The target is profilin from Neobatrachia.

Target sequence: MSWNDYINNFVDGTVCTDAVILSLSPPHGVWAGHSSGNLCSVTAQEITPLISKDRNQLFINGIVLGGVKCSVLRDLWNEDSQQCLDARTKSSDGGTTFNIHMVRTNQAIVILKGGNGIHGGQLSQKCFDTIKYLRGVGY

Starting antibody Fv, with VH and VL each numbered sequentially: VH: EVKLDETGGGLVQPGRPMKLSCVASGFTFSKYQMNWVRQSPEKGLEWVAQILTYQGSPETYYSDSVKGRFTISRDDSKSSVYLQMNNLRAEDMGIYYCTSGQPALKYWGQGTLVTVSA VL: DVVMTQTPLSLPVSLGDQASISCRSSQSLSDKFGLNLLHWYLQKPGQSPKLLIYKISERASGVPDRFSGSGSGTDFTLKISRVEAEDLGVYFCSQRLYYPFTFGGGTKLEIK

Computed backbone of the complex, before any changes:
Amino acid sequence: MSWNDYINNFVDGTVCTDAVILSLSPPHGVWAGHSSGNLCSVTAQEITPLISKDRNQLFINGIVLGGVKCSVLRDLWNEDSQQCLDARTKSSDGGTTFNIHMVRTNQAIVILKGGNGIHGGQLSQKCFDTIKYLRGVGY
Amino acid sequence: EVKLDETGGGLVQPGRPMKLSCVASGFTFSKYQMNWVRQSPEKGLEWVAQILTYQGSPETYYSDSVKGRFTISRDDSKSSVYLQMNNLRAEDMGIYYCTSGQPALKYWGQGTLVTVSA
Amino acid sequence: DVVMTQTPLSLPVSLGDQASISCRSSQSLSDKFGLNLLHWYLQKPGQSPKLLIYKISERASGVPDRFSGSGSGTDFTLKISRVEAEDLGVYFCSQRLYYPFTFGGGTKLEIK
Repeated sequence: MSWNDYINNFVDGTVCTDAVILSLSPPHGVWAGHSSGNLCSVTAQEITPLISKDRNQLFINGIVLGGVKCSVLRDLWNEDSQQCLDARTKSSDGGTTFNIHMVRTNQAIVILKGGNGIHGGQLSQKCFDTIKYLRGVGY
Repeated sequence: EVKLDETGGGLVQPGRPMKLSCVASGFTFSKYQMNWVRQSPEKGLEWVAQILTYQGSPETYYSDSVKGRFTISRDDSKSSVYLQMNNLRAEDMGIYYCTSGQPALKYWGQGTLVTVSA
Repeated sequence: DVVMTQTPLSLPVSLGDQASISCRSSQSLSDKFGLNLLHWYLQKPGQSPKLLIYKISERASGVPDRFSGSGSGTDFTLKISRVEAEDLGVYFCSQRLYYPFTFGGGTKLEIK
């Protein structure tokens, strides 16, 4: 089994339409991602603000993931009990926007993108058991 | 310097309870999972219980040999982890270590001896 | 449960010898997501176990480069290129890929 098996378990085409797993440590290499999505194209430059100590800039500037601009909705990255961040894609033409759930473990960042009408709680539930397992084995 | 300091061991009769404590220092306790591992001459090293960092309610895991009898808990404000041991059996006898670390158990206390004697 | 079997149980050596300790798991540890969660500990007399090697081959901080770990699947090896007096004690392998986490029975490295 590979990191790709985690991705395949997340992406069902309805609740979760895109996913990526990458290194929490620089240079933030992508370990696996959904091949037809954009999250697998995320760059170290895009991730660096996410892990910075200056959290106010995330709300002011937003974030970019795989070339897609997002607003930050809630930042629990430095909260020991959650270690997650919720965002929503921006639309320049009034099209549909989608929720993003990002969560870290000791060594990884997992990012999930929701389908139309999917709430952040549903995304959190989608990865909950995987995140719990990774944390339990020390990953 | 990281230190884990176990206390609460001693002599106990079968069927009786005992509570172990472990006080941690030298790291941010709330960021680390905690484990209990015991050691006996007959069984060697045996993982007993684990408590994760708080995410809502802290998740706990137990070996089958102690499920239903032992309870692991933590108090992050005191940098402490606990093991409540109920209905102790002869096979629970051994040195109990408080451990932590990720991905492997890097930090170990000196251990506290639990003797179960009829 | 994943049973971890170590051989030999006792390994007498002369100082300066090469030593090799085997650990075999009852289930493959290579089939779970490439996490490599096989670790080695050294317990010196009267001390707690200390982490020596983690993730099959990574040396813990302060561990000399005469220690090396290798293996995959069900078969894992710890090697010491030149045994020193401070290396004597009991070596344990451990897996943390499957609950419950399990340890090998130990290999005592001792002087001939």

All structures and outcomes here were predicted by a model, and none has been tested experimentally.

## Design 1: VH Q33K and Q102G

The first swaps replaced VH Q33, which hydrogen-bonded to the backbone of target R135 and G136, and VH Q102, which lay against target N106 and G138. By the score, the result was far inferior to the starting design, which remained the template for further swaps. No reliable binding pose emerged. Lysine lacks glutamine's amide and glycine has no side chain, so either could have been responsible.

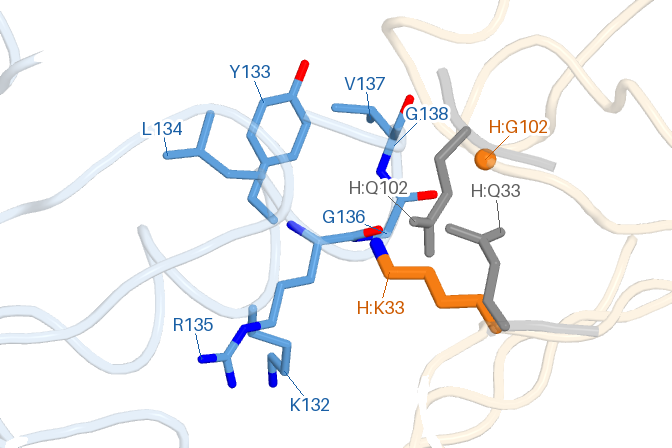
VH Q33K and Q102G overlaid on the earlier pose near target K132 to G138, with old side chains gray, new ones orange and target residues blue. Each close-up shows one of several predicted models, with close polar atoms joined by dashes; some don't hold up in repeat predictions, and the text doesn't count them.

## Design 2: VH Q55R and VL G34S

VH Q55 rested on target S81, while VL G34 had no consistent contact. The pair scored about level with the template and was not kept. VH R55 only grazed S81 and VL S34 only brushed target W3, so neither seemed to add much.

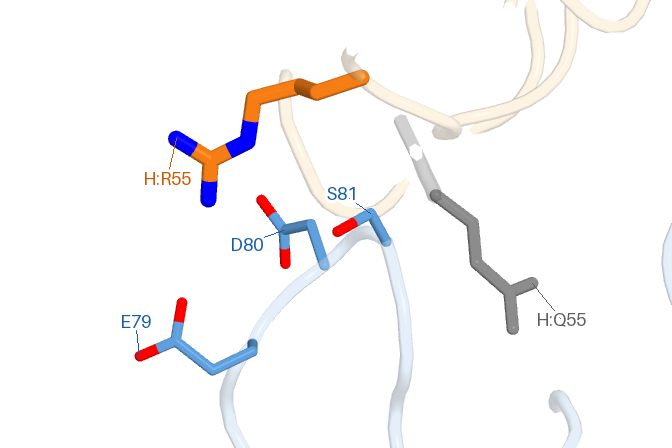
VH Q55R near target E79, D80 and S81, with the old binder overlaid on the new pose.

## Design 3: VH K31R and VL D31S

VH K31 formed a salt bridge with target D80 but sat near the similarly charged target R104. VL D31 made a backbone hydrogen bond to target M1. This design was superior by the score and became the template.

VH R31 kept the salt bridge without the close approach to R104, and both it and VH S30 now packed against D80. VL S31 preserved the M1 bond. Arginine's broad, flat tip may fit D80 more closely, though the serine could also have helped.

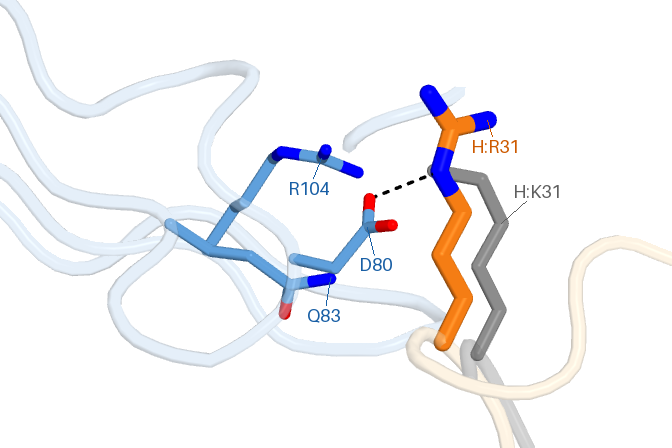
VH K31R beside target D80, Q83 and R104.

## Design 4: VH Q55N, VL L35F and L97W

VH Q55 now just skimmed target S81 and Q82. VL L35 packed against target W3 and Y139, and the backbone of VL L97 bonded to target Y133. The score rated this combination inferior.

VH N55 settled on S81, VL W97 added packing on target Y133, L134 and V137, and VL F35 shifted to target M1, S2 and Y6. However, VL S31 and F33 lost their backbone bonds to M1. The larger rings may have displaced CDR-L1, the first VL binding loop.

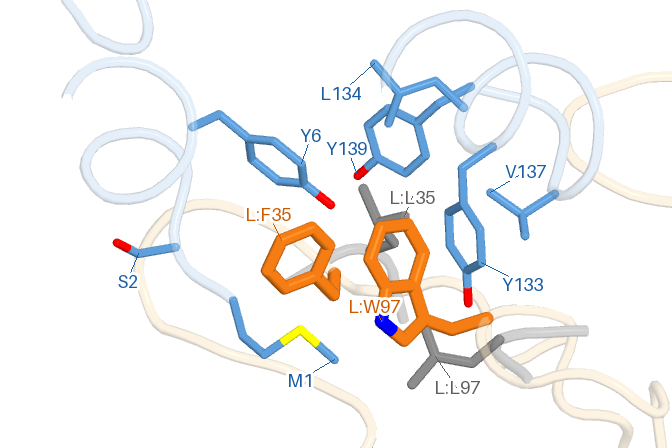
VL L35F and L97W among target M1, S2, Y6, Y133, L134, V137 and Y139.

## Design 5: VL L37W and Y99D

VL L37 sat against target V137, and VL Y99 lightly touched target G136 and V137. The design proved far inferior, with no dependable pose. Tryptophan may have crowded the valine, or aspartate may have placed a charge on a largely nonpolar patch.

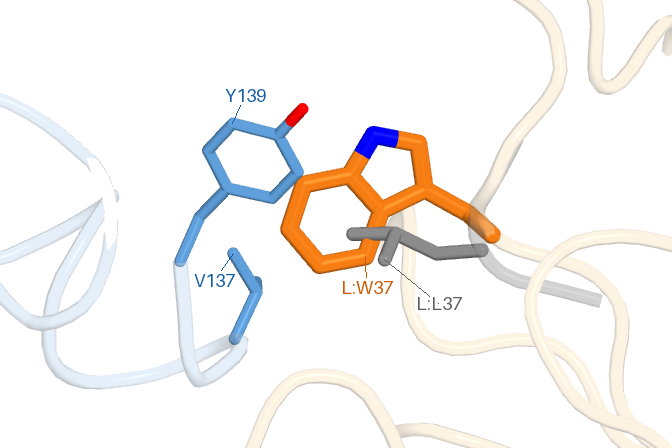
VL L37W overlaid on the earlier pose near target V137 and Y139.

## Design 6: VH P103V, VL S31T and L35D

VH P103 grazed target N106, Q107, V137 and G138. VL S31 bonded to target M1, and VL L35 lay on target W3 and Y139. Swapping all three gave a far inferior score and an uncertain pose. Aspartate is a plausible culprit, since burying a charge among aromatic rings is costly, but it was not tested alone.

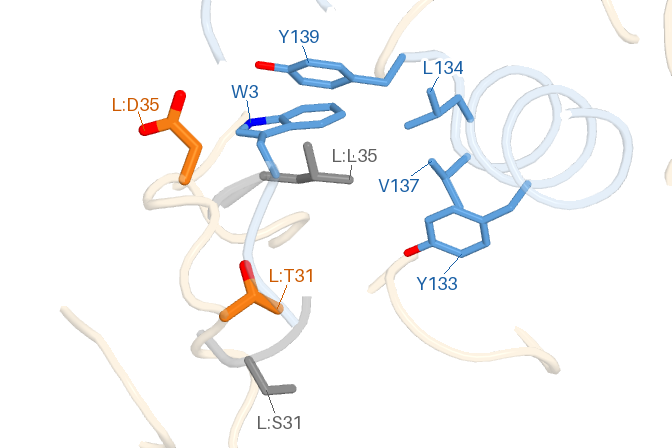
VL L35D and S31T overlaid on the earlier pose near target W3, Y133, L134, V137 and Y139.

## Design 7: VH Q33F, VL L37F and L97Y

Aromatic rings replaced VH Q33, bonded to the target's R135 and G136 backbone, VL L37, against target V137, and VL L97, bonded to target Y133. This design was far inferior to the template, and the model could not place it with confidence. Phenylalanine cannot make glutamine's side-chain hydrogen bonds, and the added bulk may also have interfered.

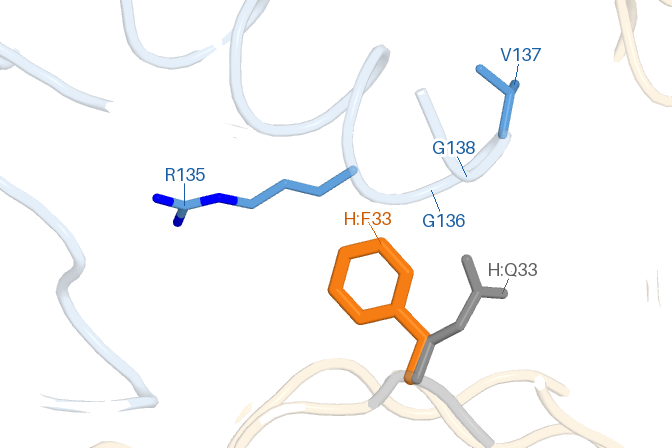
VH Q33F overlaid on the earlier pose near target R135 to G138.

## Design 8: VH Y54G and VL L37F

VH Y54 leaned on target F128, and VL L37 on target V137. By the score the pair was far inferior, and its pose was unresolved. Every ring tried at VL 37 had fared badly, hinting at limited room, although losing the tyrosine's packing could also explain this result.

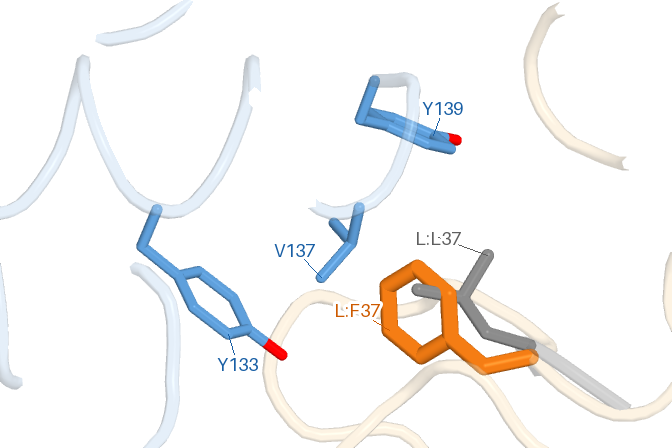
VL L37F near target Y133, V137 and Y139.

## Design 9: VH R31D and VL Y99G

VH R31 held the salt bridge to target D80, while VL Y99 made glancing contact with target G136 and V137. A far inferior score followed, without a trustworthy pose. Aspartate facing D80 would turn attraction into repulsion, though removing the tyrosine may have mattered too.

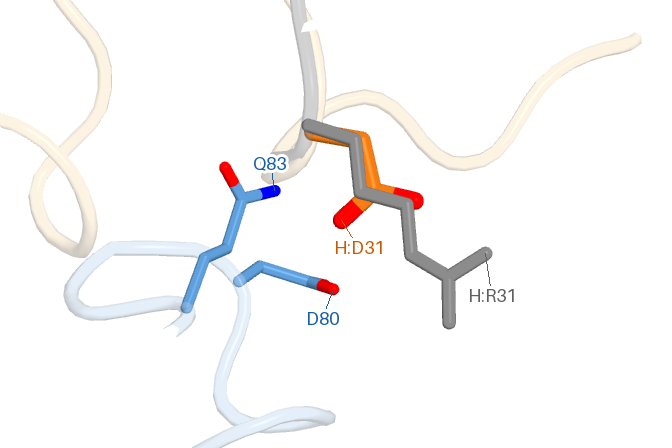
VH R31D overlaid on the earlier pose near target D80 and Q83.

## Design 10: VH P103A, VL F33E and F101Y

VH P103 had only light contacts, and VL F101 packed against target V137. VL F33 made backbone bonds to target M1 and W3 and nestled among target W3, Y6, Y133 and L134. The design came out far inferior and had no convincing pose. Glutamate probably suited that hydrophobic cluster poorly, but the three effects could not be separated.

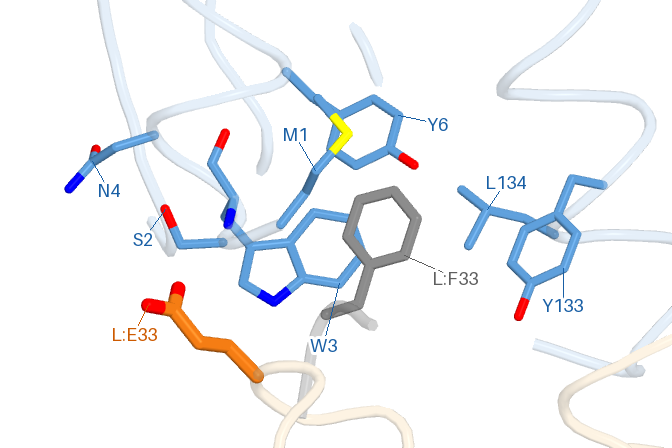
VL F33E overlaid on the earlier pose near target M1, W3, Y6, Y133 and L134.

## Design 11: VL S31V and F101L

VL S31 bonded to the backbone of target M1, and VL F101 covered target V137. The score judged the new pair inferior. VL V31 only brushed M1, and VL L101 had no lasting contact. VL F33 lost its M1 bond and moved from target Y6 and Y133 to target W31. Gains elsewhere, including a bond from VH Q55 to target R135, apparently did not offset the shifted loop.

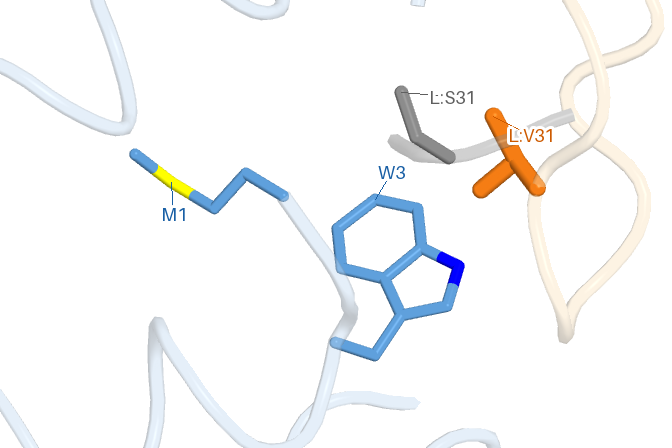
VL S31V near target M1 and W3, with the old binder overlaid on the new pose.

## Design 12: VH Q55G and VL F33V

VH Q55 skimmed target S81 and Q82, whereas VL F33 bonded to target M1 and W3 and filled the cluster around target Y6 and Y133. These smaller replacements were superior by the score, giving a new template.

VL V33 packed on target S2 and W3 and kept the W3 bond, although VL S31 lost its M1 bond. VH G55 grazed target F128, VH Y54 gained target I131 and K132, and VH E59 reached F128. Glycine's flexibility may have let CDR-H2 settle against this target helix, but neither swap was isolated.

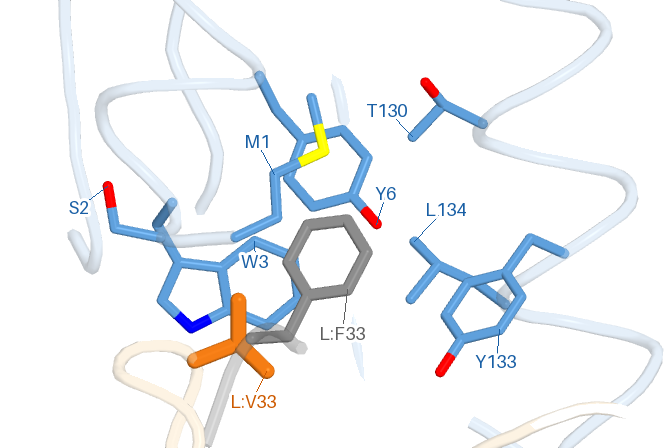
VL F33V among target M1, S2, W3, Y6, Y133 and L134.

## Design 13: VH L52F, T53F and VL L97I

VH L52 made slight contact with target K132 and G136, as VH T53 did with target D80 and S81. VL L97 bonded through its backbone to target Y133. Superior to the template by the score, this design replaced it.

VH F52 packed on target R135 and G136, VH F53 only grazed S81, and VL I97 kept its bond. VH G55 and G56 gained backbone bonds to S81, and VL S31 regained M1, while some packing was lost elsewhere. A flat ring suits the surface exposed by a glycine such as G136, so VH F52 may have contributed.

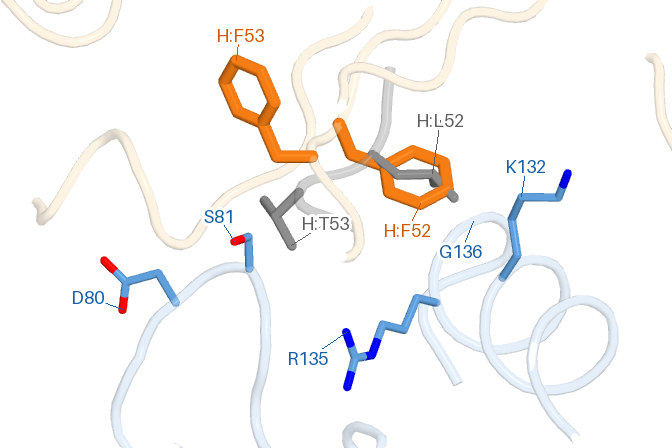
VH L52F and T53F near target D80, S81, K132, R135 and G136.

## Design 14: VH Q102G and VL S31D

VH Q102 lay against target N106 and G138, and VL S31 bonded to target M1. This pair scored as inferior. VL D31 kept the bond, but VH G102 only skimmed target V137 and G138. VH Q33 lost both hydrogen bonds, VH E59 lost a salt bridge to target K132, and VH R31 neared the positive target R104. VH seemed to have shifted on the target.

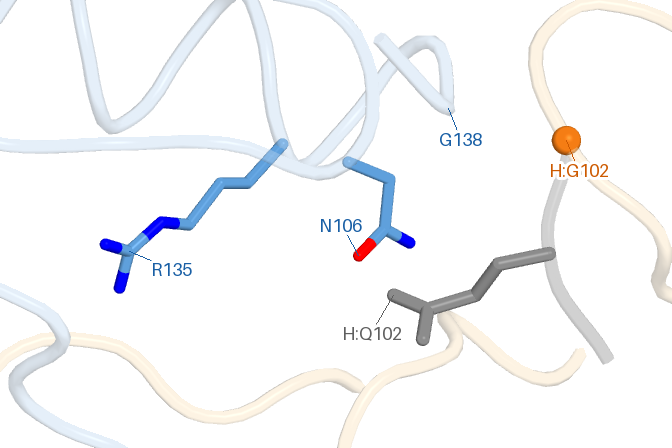
VH Q102G near target N106, R135 and G138.

## Design 15: VH Q102G and VL L35H

The same swap at VH Q102, beside target N106 and G138, was paired with one at VL L35, which packed among target W3, Y133, L134 and Y139. The outcome was inferior by the score. VL H35 held no stable contact, perhaps being too polar. The VH Q33 bonds and VH E59 salt bridge vanished again, suggesting that the shared glycine swap disturbed them.

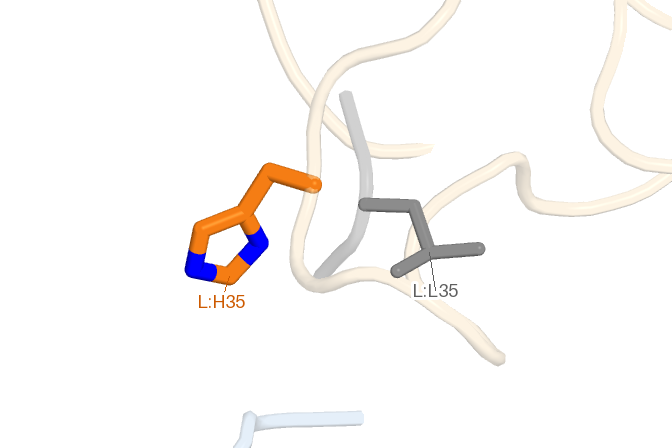
VL L35H with the old binder overlaid on the new pose and no target residue close enough to draw.

## Design 16: VH R31K, P103A and VL V33F

VH R31 paired with target D80, and VH P103 brushed target V137 and G138. VL V33 bonded to target M1 and packed on target S2, W3 and Y6. The score was essentially unchanged, so the template stayed.

VH K31 kept the salt bridge but approached target R104. VH A103 gained a backbone bond to G138, using an NH that proline lacks, and VL F33 reached target Y133 and L134. Gains and costs may have cancelled.

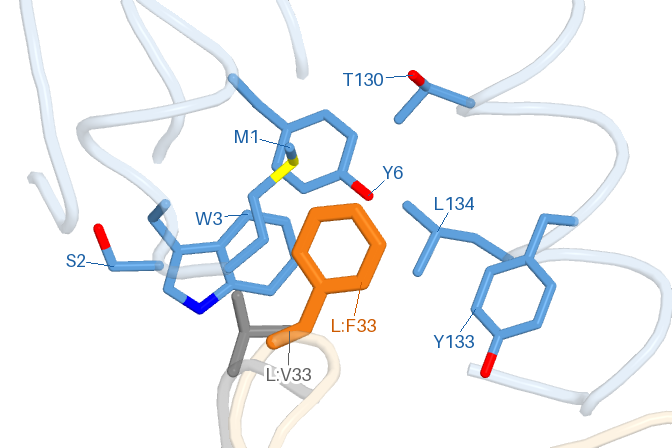
VL V33F among target M1, S2, W3, Y6, Y133 and L134.

## Design 17: VH Q102G and VL L37A

VH Q102 rested on target N106 and G138, and VL L37 on target V137. Shrinking both left the design far inferior. VH G102 only grazed N106, and VL A37 lost steady contact. The drop exceeded those in designs 14 and 15, suggesting that leucine's reach to V137 mattered.

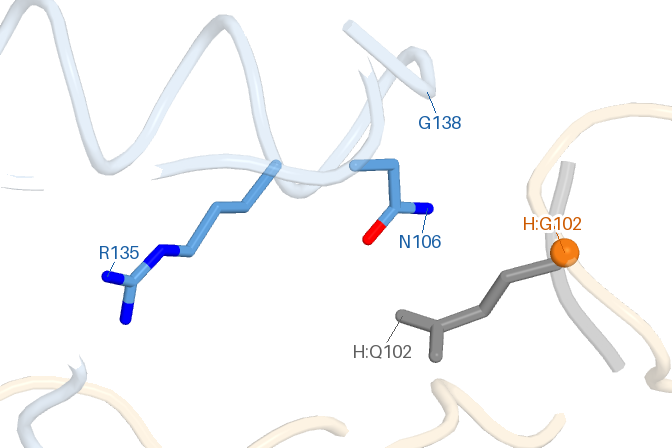
VH Q102G near target N106, R135 and G138.

## What this profilin wants

Design 13 was the best overall: VH: EVKLDETGGGLVQPGRPMKLSCVASGFTFSRYQMNWVRQSPEKGLEWVAQIFFYGGSPETYYSDSVKGRFTISRDDSKSSVYLQMNNLRAEDMGIYYCTSGQPALKYWGQGTLVTVSA VL: DVVMTQTPLSLPVSLGDQASISCRSSQSLSSKVGLNLLHWYLQKPGQSPKLLIYKISERASGVPDRFSGSGSGTDFTLKISRVEAEDLGVYFCSQRIYYPFTFGGGTKLEIK

It carried VH K31R, L52F, T53F and Q55G with VL D31S, F33V and L97I. It was far superior to the start by the score, with a moderately confident predicted interface.

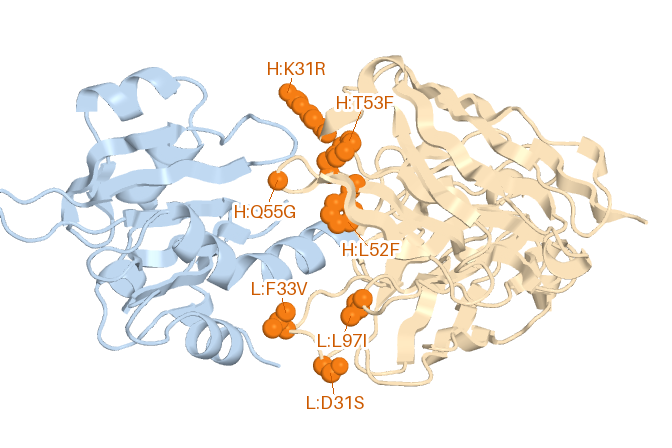
The final complex, with the target pale blue, the binder pale orange and side chains changed from the start as orange spheres.

The predictions favored a binder spanning the target's last helix and both chain ends, although the swaps always came in groups, so single-position preferences remain inferences. On VH, they favored a positive residue at 31 for target D80, glutamate at 59 for target K132, and glutamines at 33, 50 and 102 around the target's C-terminal tail. Rings at VH 52 and 54 covered the helix, and glycine at VH 55 accompanied backbone bonds to target S81.

On VL, the predictions favored valine or phenylalanine at 33 and leucine at 35 for the hydrophobic cluster around target W3. Leucine at VL 37 and phenylalanine at VL 101 met target V137, while backbone bonds tied VL 31 and 33 to target M1 and VL 97 to target Y133.

They argued against negative charge facing D80 or the hydrophobic cluster, a larger or much smaller side chain at VL 37, replacing VH Q33, and cutting VH Q102 back to glycine.